Interviewer: The target is a CATRA-Associated Small Protein domain-containing protein from Pseudofrankia: MPIDGELRREALEVLAEIASWEAGATRWDEVAALLDAMAEAEAADDPEALDAATAELEALSPWRAKEAGTTPKTPPPDPVRERLNETKHQITGRDDEATGSKDPL

The starting antibody Fv, numbered sequentially along each chain, is: VH: EVQLQQSGPELVKPGASVKMSCKASGYTFTDYMSHWVKQKPGQGLEWIGYINSEKDKIKYNEKFKGKATLTSDKSSSTAYMELSSLTSEDSAVYYCARGFPMDYWGQGTLVTVSA VL: DIVMTQSPATLSVTPGDRVSLSCRASQSLYSFLHWYRQKSHESPRLLIKYVKLLASGIPSRFSGSGSGSDFTLSINSVEPEDVGVYYCQNSKSKTSTFGSGTKLEIK

In silico complex, binder last:
């Protein structure tokens, strides 16, 4: 089955939440790997992979998967923020491409 | 420290049911899926399913639908698995594990089905 | 279901050897590939997550590589405590599957 609007909506919800997270560097490496997988799943129209990426990202939430108390925590570092933006545009950009009617003004 | 403590070994007769437990500590239980994995003696690992206790969502390997029933109790931070209609093919060690990837595992529950 | 094929089934080595364990999937896994080691009479332990990320507390002699459907776990200098069975796992589908395992032995 192809990716449907509900799967995309769930993916976009977790992407929006990640922007507000604070986490350690190891956690951000995990997030980056899952964002890459999410983008690849969207490009391949692979609903199982998109659902898996969304679920695993949700599980990494700082409120769900607390790290050791002495781990330095940061907002999303630049490489992660870039991936967030690219993946979000990929998921929403299909709708824009489907319309095919953007005026250059 | 994260720990998953499983219930002790079970010796049961064919046709019976068994319910085993997996008590979580050192983390917020509802923040993670709890997985179950089967390992027959001398054999590899076989995924049974998971339970997401926060969303009351359960997923089974098709092979184990009707055999395994996953439940949880949020107040005791405990996941449960019940195996029904036991046969000798159900004799195995059963592990619980946290999350995907499974970063912490219980010590296993040995189930022996014997006439 | 995604079929996971591991090779070799058994690998006998001398301490200090560099070894590579193969895992192939029946379809692309993207980054949804993880590695575990199970020592005799113990629970499995996560070694490598998302193809190449070392799990907490895992020595740097372990590394992972690969892409698509073809993955490798490497140990750059085997130590006696590395004896055990190594499993790859796909997490792309929620009906996760494990490979059949590679047994690592010391000669």
């Amino acid at each position: 089955m192809p990716i449907d609007g509900e799967l995309r909506r769930e993916a976009l919800e977790v992407l929006a939440e990640i922007a507000s997270w604070e986490a350690g560097a190891t956690r951000w490496d995990e997030v980056a790997a899952l964002l890459d997988a999410m983008a690849e799943a969207e490009a391949a129209d692979d609903p199982e992979a998109l659902d898996a990426a969304t679920a695993e990202l949700e599980a990494l939430s700082p409120w769900r998967a607390k790290e050791a108390g002495t781990t330095p925590k940061t907002p999303p570092p630049d490489p992660v923020r870039e991936r967030l933006n690219e993946t979000k545009h990929q998921i929403t950009g299909r709708d824009d491409e489907a319309t095919g009617s953007k005026d250059p003004l | 420290e994260v720990q998953l403590q499983q219930s002790g070994p079970e010796l049961v007769k064919p046709g019976a049911s068994v319910k085993m437990s997996c008590k979580a500590s050192g983390y917020t239980f509802t923040d993670y899926m709890s997985h179950w994995v089967k390992q027959k003696p001398g054999q590899g690992l076989e995924w049974i399913g998971y339970i997401n206790s926060e969303k009351d969502k359960i997923k089974y390997n098709e092979k184990f639908k009707g055999k395994a029933t996953l439940t949880s109790d949020k107040s005791s931070s405990t996941a449960y698995m019940e195996l029904s209609s036991l046969t000798s093919e159900d004799s195995a060690v059963y592990y619980c594990a946290r999350g995907f990837p499974m970063d912490y595992w219980g010590q296993g529950t040995l189930v022996t089905v014997s006439a | 279901d995604i079929v996971m094929t591991q090779s070799p089934a058994t690998l006998s080595v001398t301490p200090g050897d560099r070894v590579s364990l193969s895992c192939r999937a029946s379809q692309s896994l993207y980054s949804f590939l993880h590695w575990y080691r199970q020592k005799s009479h113990e629970s499995p332990r996560l070694l490598i997550k998302y193809v190449k990320l070392l799990a907490s507390g895992i020595p740097s002699r372990f590394s992972g590589s690969g892409s698509g459907s073809d993955f490798t776990l490497s140990i750059n200098s085997v130590e006696p405590e590395d004896v055990g069975v190594y499993y790859c796992q796909n997490s792309k589908s929620k009906t996760s599957t494990f490979g059949s395992g590679t047994k690592l032995e010391i000669k």

Designer: Every structure and binding effect discussed here is computed rather than measured.

Interviewer: VH Phe100, in CDR-H3, rests against the target's Glu56. What happens to binding in the Phe100 to Asn variant?

Designer: It likely stays put, so the parent keeps Phe. The smaller Asn hardly reaches Glu56, which suggests that this ring contact contributes little.

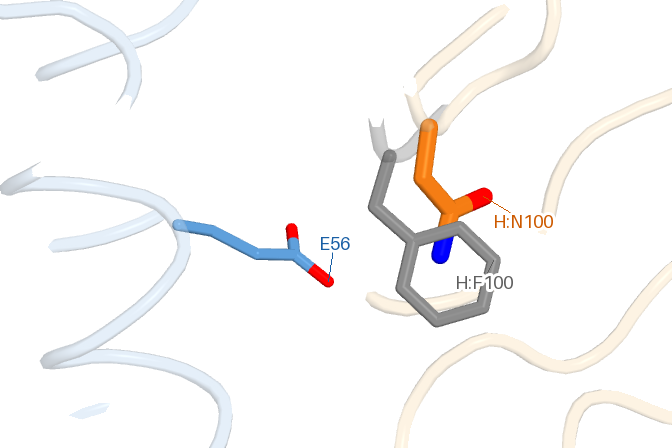
VH Phe100 to Asn beside target Glu56, with the old side chain gray, the new one orange and the target blue. In every panel, a dashed line is a polar contact in that particular model; the text counts only contacts that most of the models share.

Interviewer: VL Tyr30, in CDR-L1, lies against target Ala37, Glu40, Asp46 and Ala49, and hydrogen-bonds to Asp46. Would I regret ordering Tyr30 to Thr?

Designer: Probably; predicted binding gets far worse. No reliable pose emerges, but Thr is presumably too short to cover those alanines and reach Asp46.

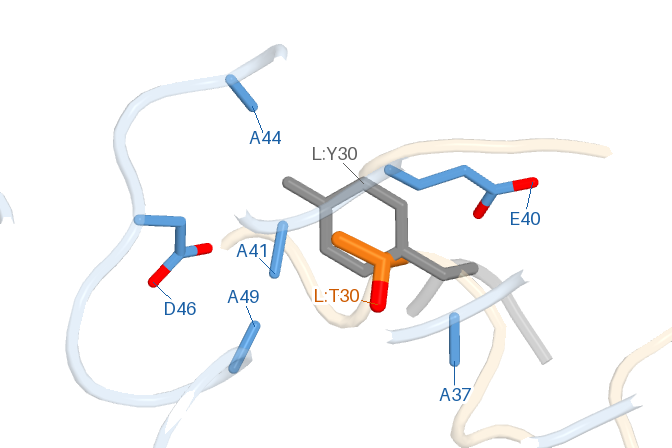
VL Tyr30 to Thr, with target Ala37, Glu40, Asp46 and Ala49.

Interviewer: VL Tyr50, in CDR-L2, contacts target Glu30, Ala33 and Leu34, and hydrogen-bonds to Glu56. Does the Tyr50 to Lys variant hold on more tightly?

Designer: Seemingly not; its predicted grip loosens greatly, and the complex cannot be placed with confidence. Lys looks attractive beside glutamates, but its charge apparently cannot replace a broad ring over Ala33 and Leu34.

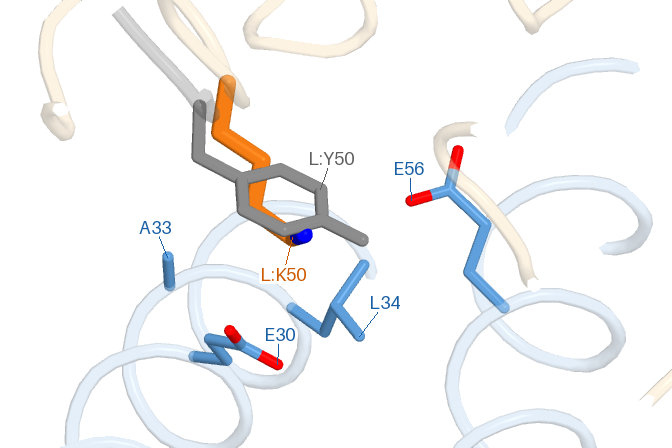
VL Tyr50 to Lys, with target Glu30, Ala33, Leu34 and Glu56.

Interviewer: Those tyrosines hydrogen-bond to target Asp46 and Glu56. Does combining VL Tyr30 to Trp with VL Tyr50 to Phe bring stronger binding than the parent's?

Designer: No, computed binding weakens sharply, again without a trustworthy pose. Aromatic rings alone seem insufficient. Both hydroxyls disappear and Trp adds bulk, though either mutation could be responsible.

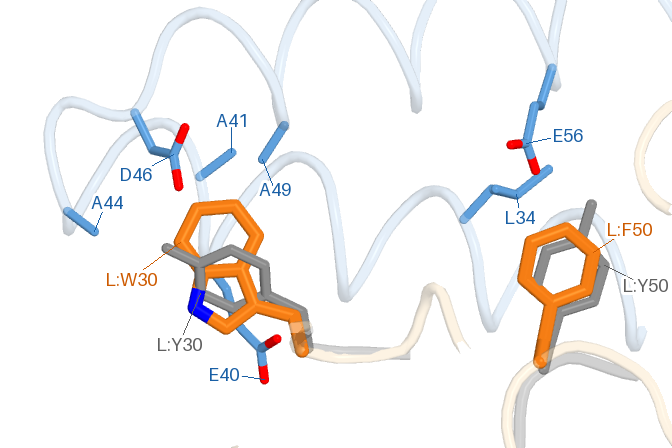
VL Tyr30 to Trp and Tyr50 to Phe, overlaid on the parent's pose, with target Leu34, Glu40, Asp46 and Glu56.

Interviewer: VH Asn52, in CDR-H2, and VL Thr95, in CDR-L3, have no consistent target contact. What happens with Asn52 to Asp plus Thr95 to Pro?

Designer: Predicted binding goes up, and this variant becomes the parent. VH Asp52 forms a salt bridge with target Arg64, while VL Pro95 stays off the target and VL Ser91 loses its hydrogen bond to target Glu56. The new charge pair is a plausible reason, but Pro might also help by stiffening its loop.

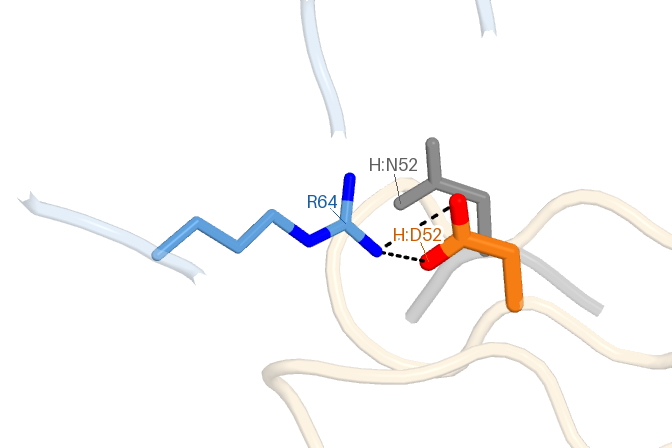
VH Asn52 to Asp, with target Arg64.

Interviewer: In this parent, nearby VH Glu54 only grazes target Arg64. Is Glu54 to Phe something I'd regret ordering?

Designer: No, it improves predicted binding and is carried forward. Phe lies against Arg64, and a ring on the flat guanidinium group may be worth more than another acid once VH Asp52 supplies the charge. Elsewhere, VL Ser91 regains its hydrogen bond, and VH Lys55 no longer sits near the like-charged Arg64.

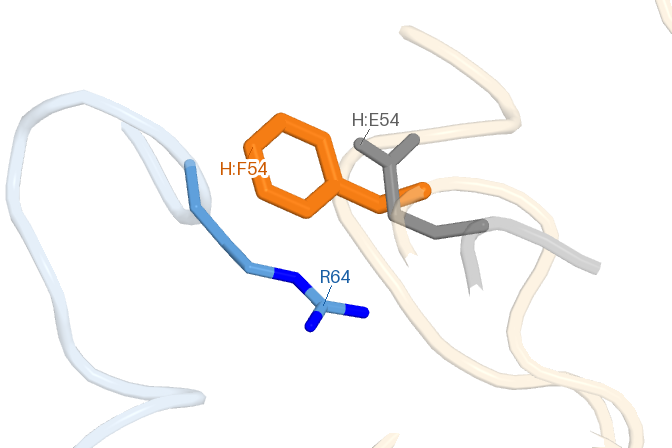
VH Glu54 to Phe, with target Arg64.

Interviewer: VH Phe54 now leans on target Arg64, while VH Met102, in CDR-H3, makes no lasting target contact. Does Phe54 to Leu with Met102 to Phe tighten the hold?

Designer: Seemingly not; the modelled grip is far looser. Leu still meets Arg64, Phe102 stays clear of the target, and VH Asp31 loses a salt bridge to target Lys66. Leu may suit Arg64 less well than a ring, or the bulkier Phe102 may disturb its loop. The pair leaves that open.

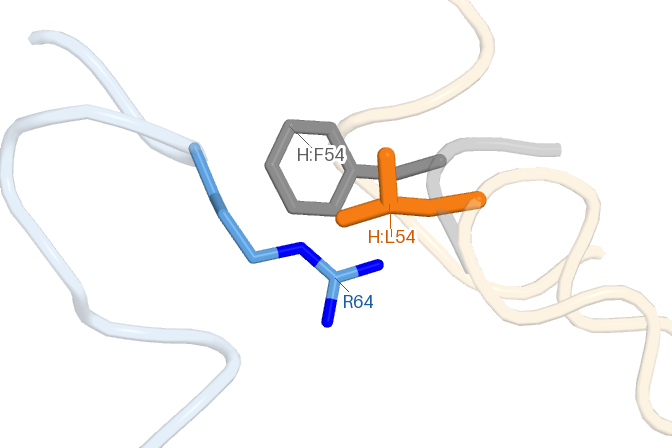
VH Phe54 to Leu, with target Arg64.

Interviewer: VH Pro101, also in CDR-H3, has no stable contact with the target. Does Pro101 to Thr bring stronger binding than the parent's?

Designer: Yes, stronger binding is predicted, making this the new parent. Thr doesn't engage the target either, but neighbouring VH Phe100 now reaches target Ala55 and Ala59, and VL Ser31 settles against target Ala33. Removing proline may let the loop fit the helix better. Some contacts go, including VH Asp31 with target Lys66 and VL Ser91 with target Glu56, so those appear dispensable.

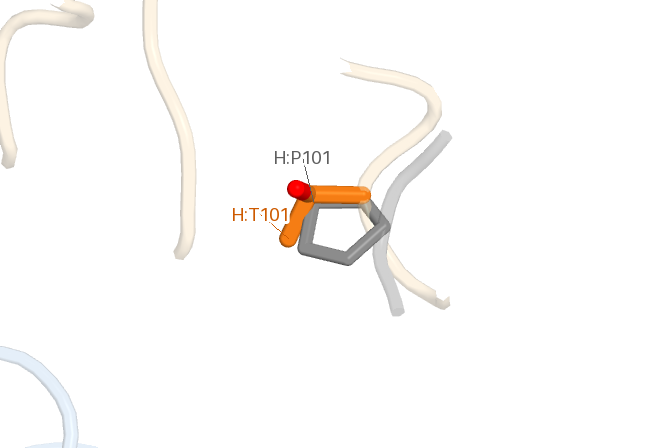
VH Pro101 to Thr, with no target residue near enough to draw.

Interviewer: VL Ser93, in CDR-L3, hydrogen-bonds to target Glu48. What happens to binding with Ser93 to Asn?

Designer: It is expected to stay about level, so Ser remains. Asn keeps the bond and adds some packing against Glu48, suggesting that either small polar side chain does the job.

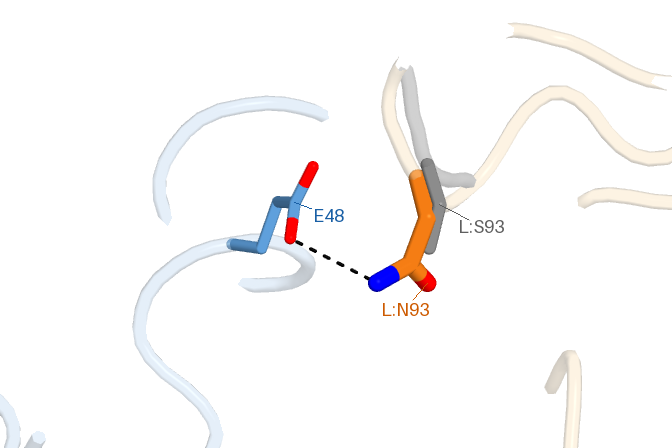
VL Ser93 to Asn, with target Glu48.

Interviewer: VL Leu53, in CDR-L2, sits against target Asp29 and Glu30. Would I regret Leu53 to Asn?

Designer: Probably; computed binding gets much worse. Asn leaves both residues and merely brushes target Ala33, while VL Ser31 loses its packing there. Even acidic residues have carbon surfaces to cover, and Leu probably does that better than a polar amide.

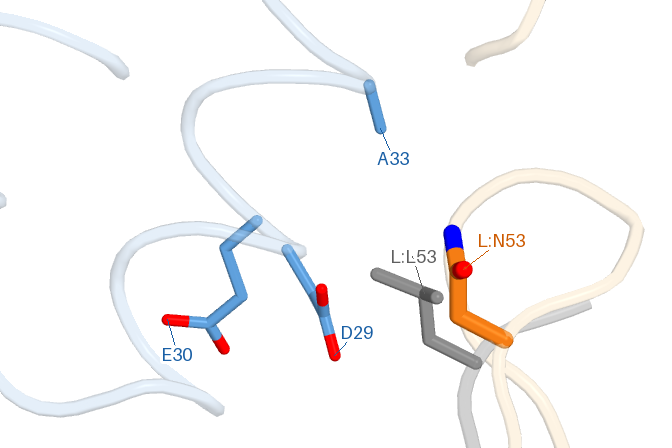
VL Leu53 to Asn, with target Asp29, Glu30 and Ala33.

Interviewer: VH Asp31, in CDR-H1, touches target Arg64 and makes a backbone hydrogen bond to it. Does the Asp31 to Phe variant hold on more tightly?

Designer: Seemingly not; its predicted grip stays similar, and the parent stands. Phe keeps both interactions and adds target Trp63, but the salt bridge from VH Asp52 to Arg64 disappears, along with some VL packing. The gains and losses may cancel.

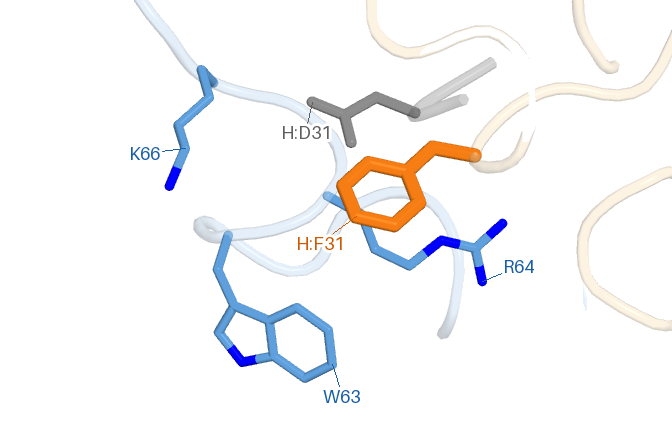
VH Asp31 to Phe, with target Trp63, Arg64 and Lys66.

Interviewer: VL Phe32, in CDR-L1, nestles among target Leu34, Ala37, Ala49, Ala52, Ala53 and Glu56. Does Phe32 to Ser strengthen binding?

Designer: No, binding is predicted to weaken greatly. Ser only skims Ala37, and VL Tyr30 loses its packing against target Asp46. The small alanines seem to leave room for a large hydrophobic ring, a space Ser cannot fill.

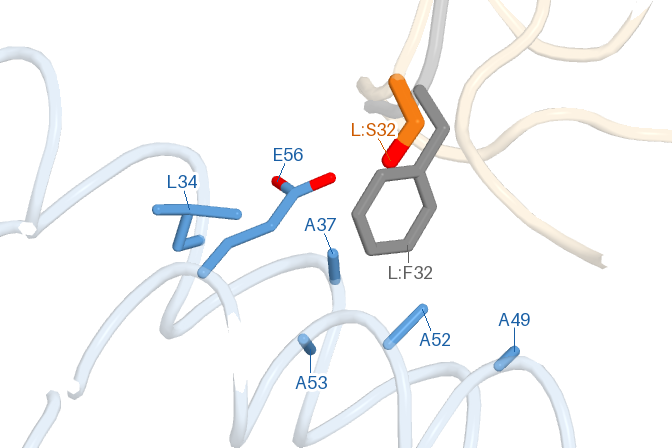
VL Phe32 to Ser, with target Leu34, Ala37, Ala49, Ala52, Ala53 and Glu56.

Interviewer: VL Ser31 touches target Ala33 and hydrogen-bonds to its backbone. VL Lys92, in CDR-L3, forms a salt bridge with target Asp46 and rests on Ala49. What happens with Ser31 to Ala plus Lys92 to Arg?

Designer: Predicted binding stays put, and neither is kept. Arg bridges to both Asp46 and Glu48 on the target but leaves Ala49, while VL Ala31 loses the hydrogen bond. The extra charge pairing may offset those losses, or each change may matter little.

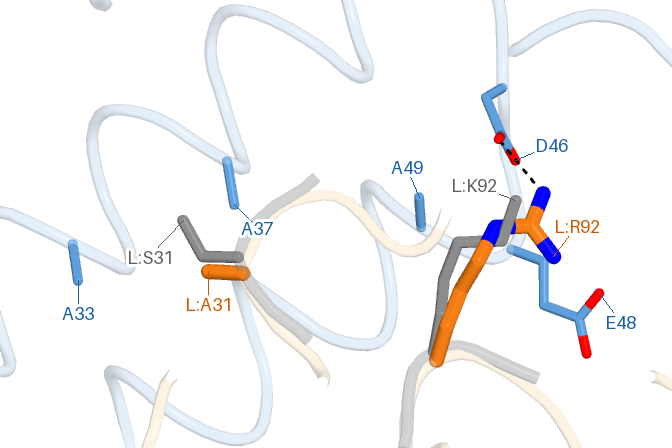
VL Ser31 to Ala and Lys92 to Arg, with target Ala33, Ala37, Asp46, Glu48 and Ala49.

Interviewer: Suppose VL Lys92 to Arg, at that same Asp46 contact, comes with VH Met102 to Leu, which starts off the target. Would I regret that order?

Designer: Not really; modelled binding is essentially unchanged, so the parent stays. Arg again pairs with both target acids, and Leu makes no steady contact. Arg shows no advantage in either pairing, so more salt bridges need not mean a better design.

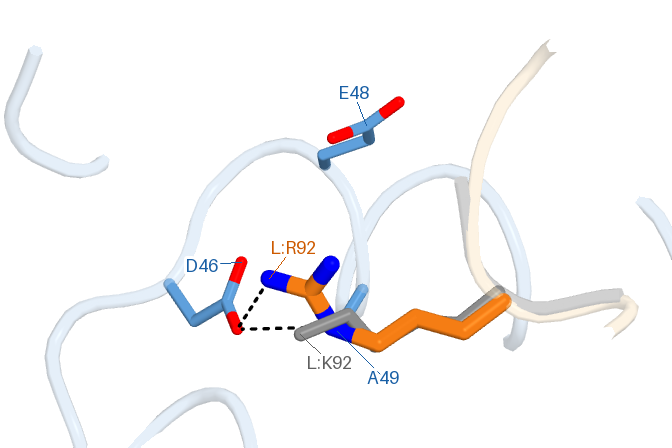
VL Lys92 to Arg, with target Asp46, Glu48 and Ala49.

Interviewer: VH Tyr32, in CDR-H1, just grazes target Arg64 and Ala65, while VH Phe100 covers target Ala55, Glu56 and Ala59. Does Tyr32 to Arg with Phe100 to Tyr grip more tightly?

Designer: Seemingly not; the computed grip is similar, and neither is adopted. Tyr preserves the ring's contacts. Arg lies against Ala65 but approaches target Arg27, where repulsion may cancel any benefit.

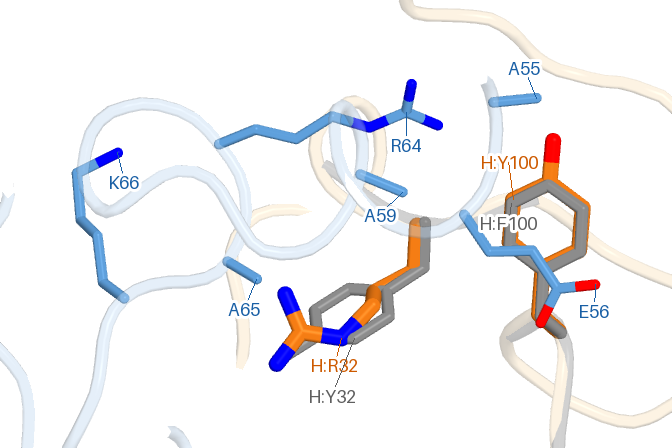
VH Tyr32 to Arg and Phe100 to Tyr, with target Ala55, Glu56, Ala59, Arg64 and Ala65.

Interviewer: VL Tyr30 and Tyr50 still lie across the target's helices, bonding to its Asp46 and Glu56. Does Tyr30 to Pro with Tyr50 to Gln bind more strongly than the parent?

Designer: No, predicted binding is far weaker. Pro retains only target Ala37 and Glu40, Gln only Ala33, and both hydrogen bonds vanish. VL Phe32 also loses target Leu34, hinting that the tyrosines help seat the surrounding interface.

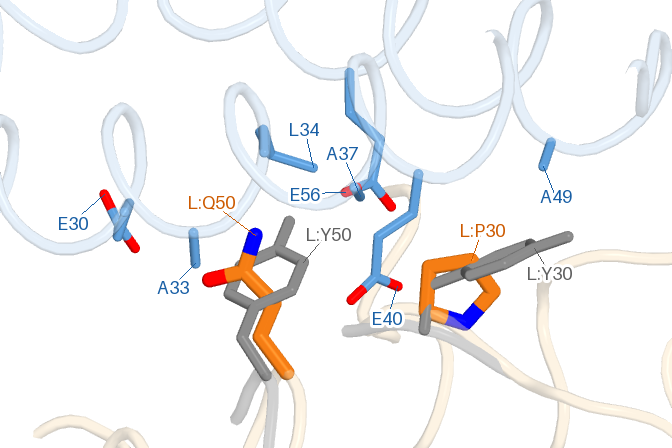
VL Tyr30 to Pro and Tyr50 to Gln, with target Ala33, Leu34, Ala37, Glu40 and Glu56.

Interviewer: Which design comes out best overall?

Designer: The one carrying VH Asn52 to Asp, Glu54 to Phe and Pro101 to Thr, plus VL Thr95 to Pro. It is predicted to bind far better than the start, with a confidently modelled interface: VH: EVQLQQSGPELVKPGASVKMSCKASGYTFTDYMSHWVKQKPGQGLEWIGYIDSFKDKIKYNEKFKGKATLTSDKSSSTAYMELSSLTSEDSAVYYCARGFTMDYWGQGTLVTVSA VL: DIVMTQSPATLSVTPGDRVSLSCRASQSLYSFLHWYRQKSHESPRLLIKYVKLLASGIPSRFSGSGSGSDFTLSINSVEPEDVGVYYCQNSKSKPSTFGSGTKLEIK

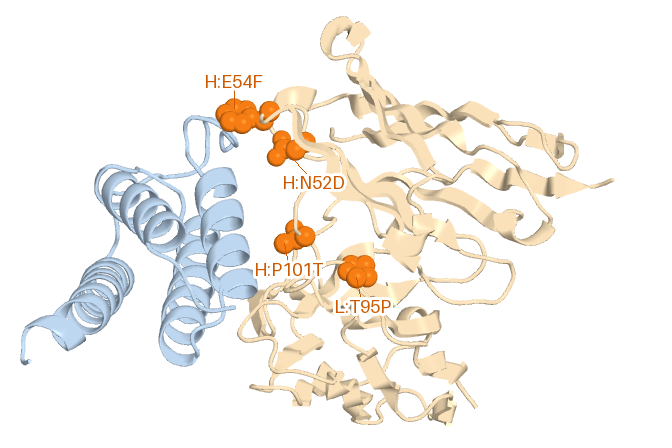
The final complex, with the target pale blue, the binder pale orange and side chains that differ from the start as orange spheres.

Interviewer: What does this target want from a binder?

Designer: The predictions favor broad side chains over its alanine-rich helices, with hydrogen bonds to the surrounding acids. VL appears to carry that interface: Phe32 among the alanines, Tyr30 and Tyr50 offering both ring and hydroxyl, and Leu53 supplying nonpolar packing. At the target's Arg64 loop, they favor an acid at VH 52 beside an aromatic at VH 54, although the acid's benefit is seen only together with VL Pro95. Thr is preferred to Pro at VH 101, probably through loop shape.

VH 31 and 100 and VL 92 and 93 look more forgiving. Avoid shrinking the VL aromatics, swapping both tyrosines for other rings, or trading that packing for charge or polarity merely because the target is acidic.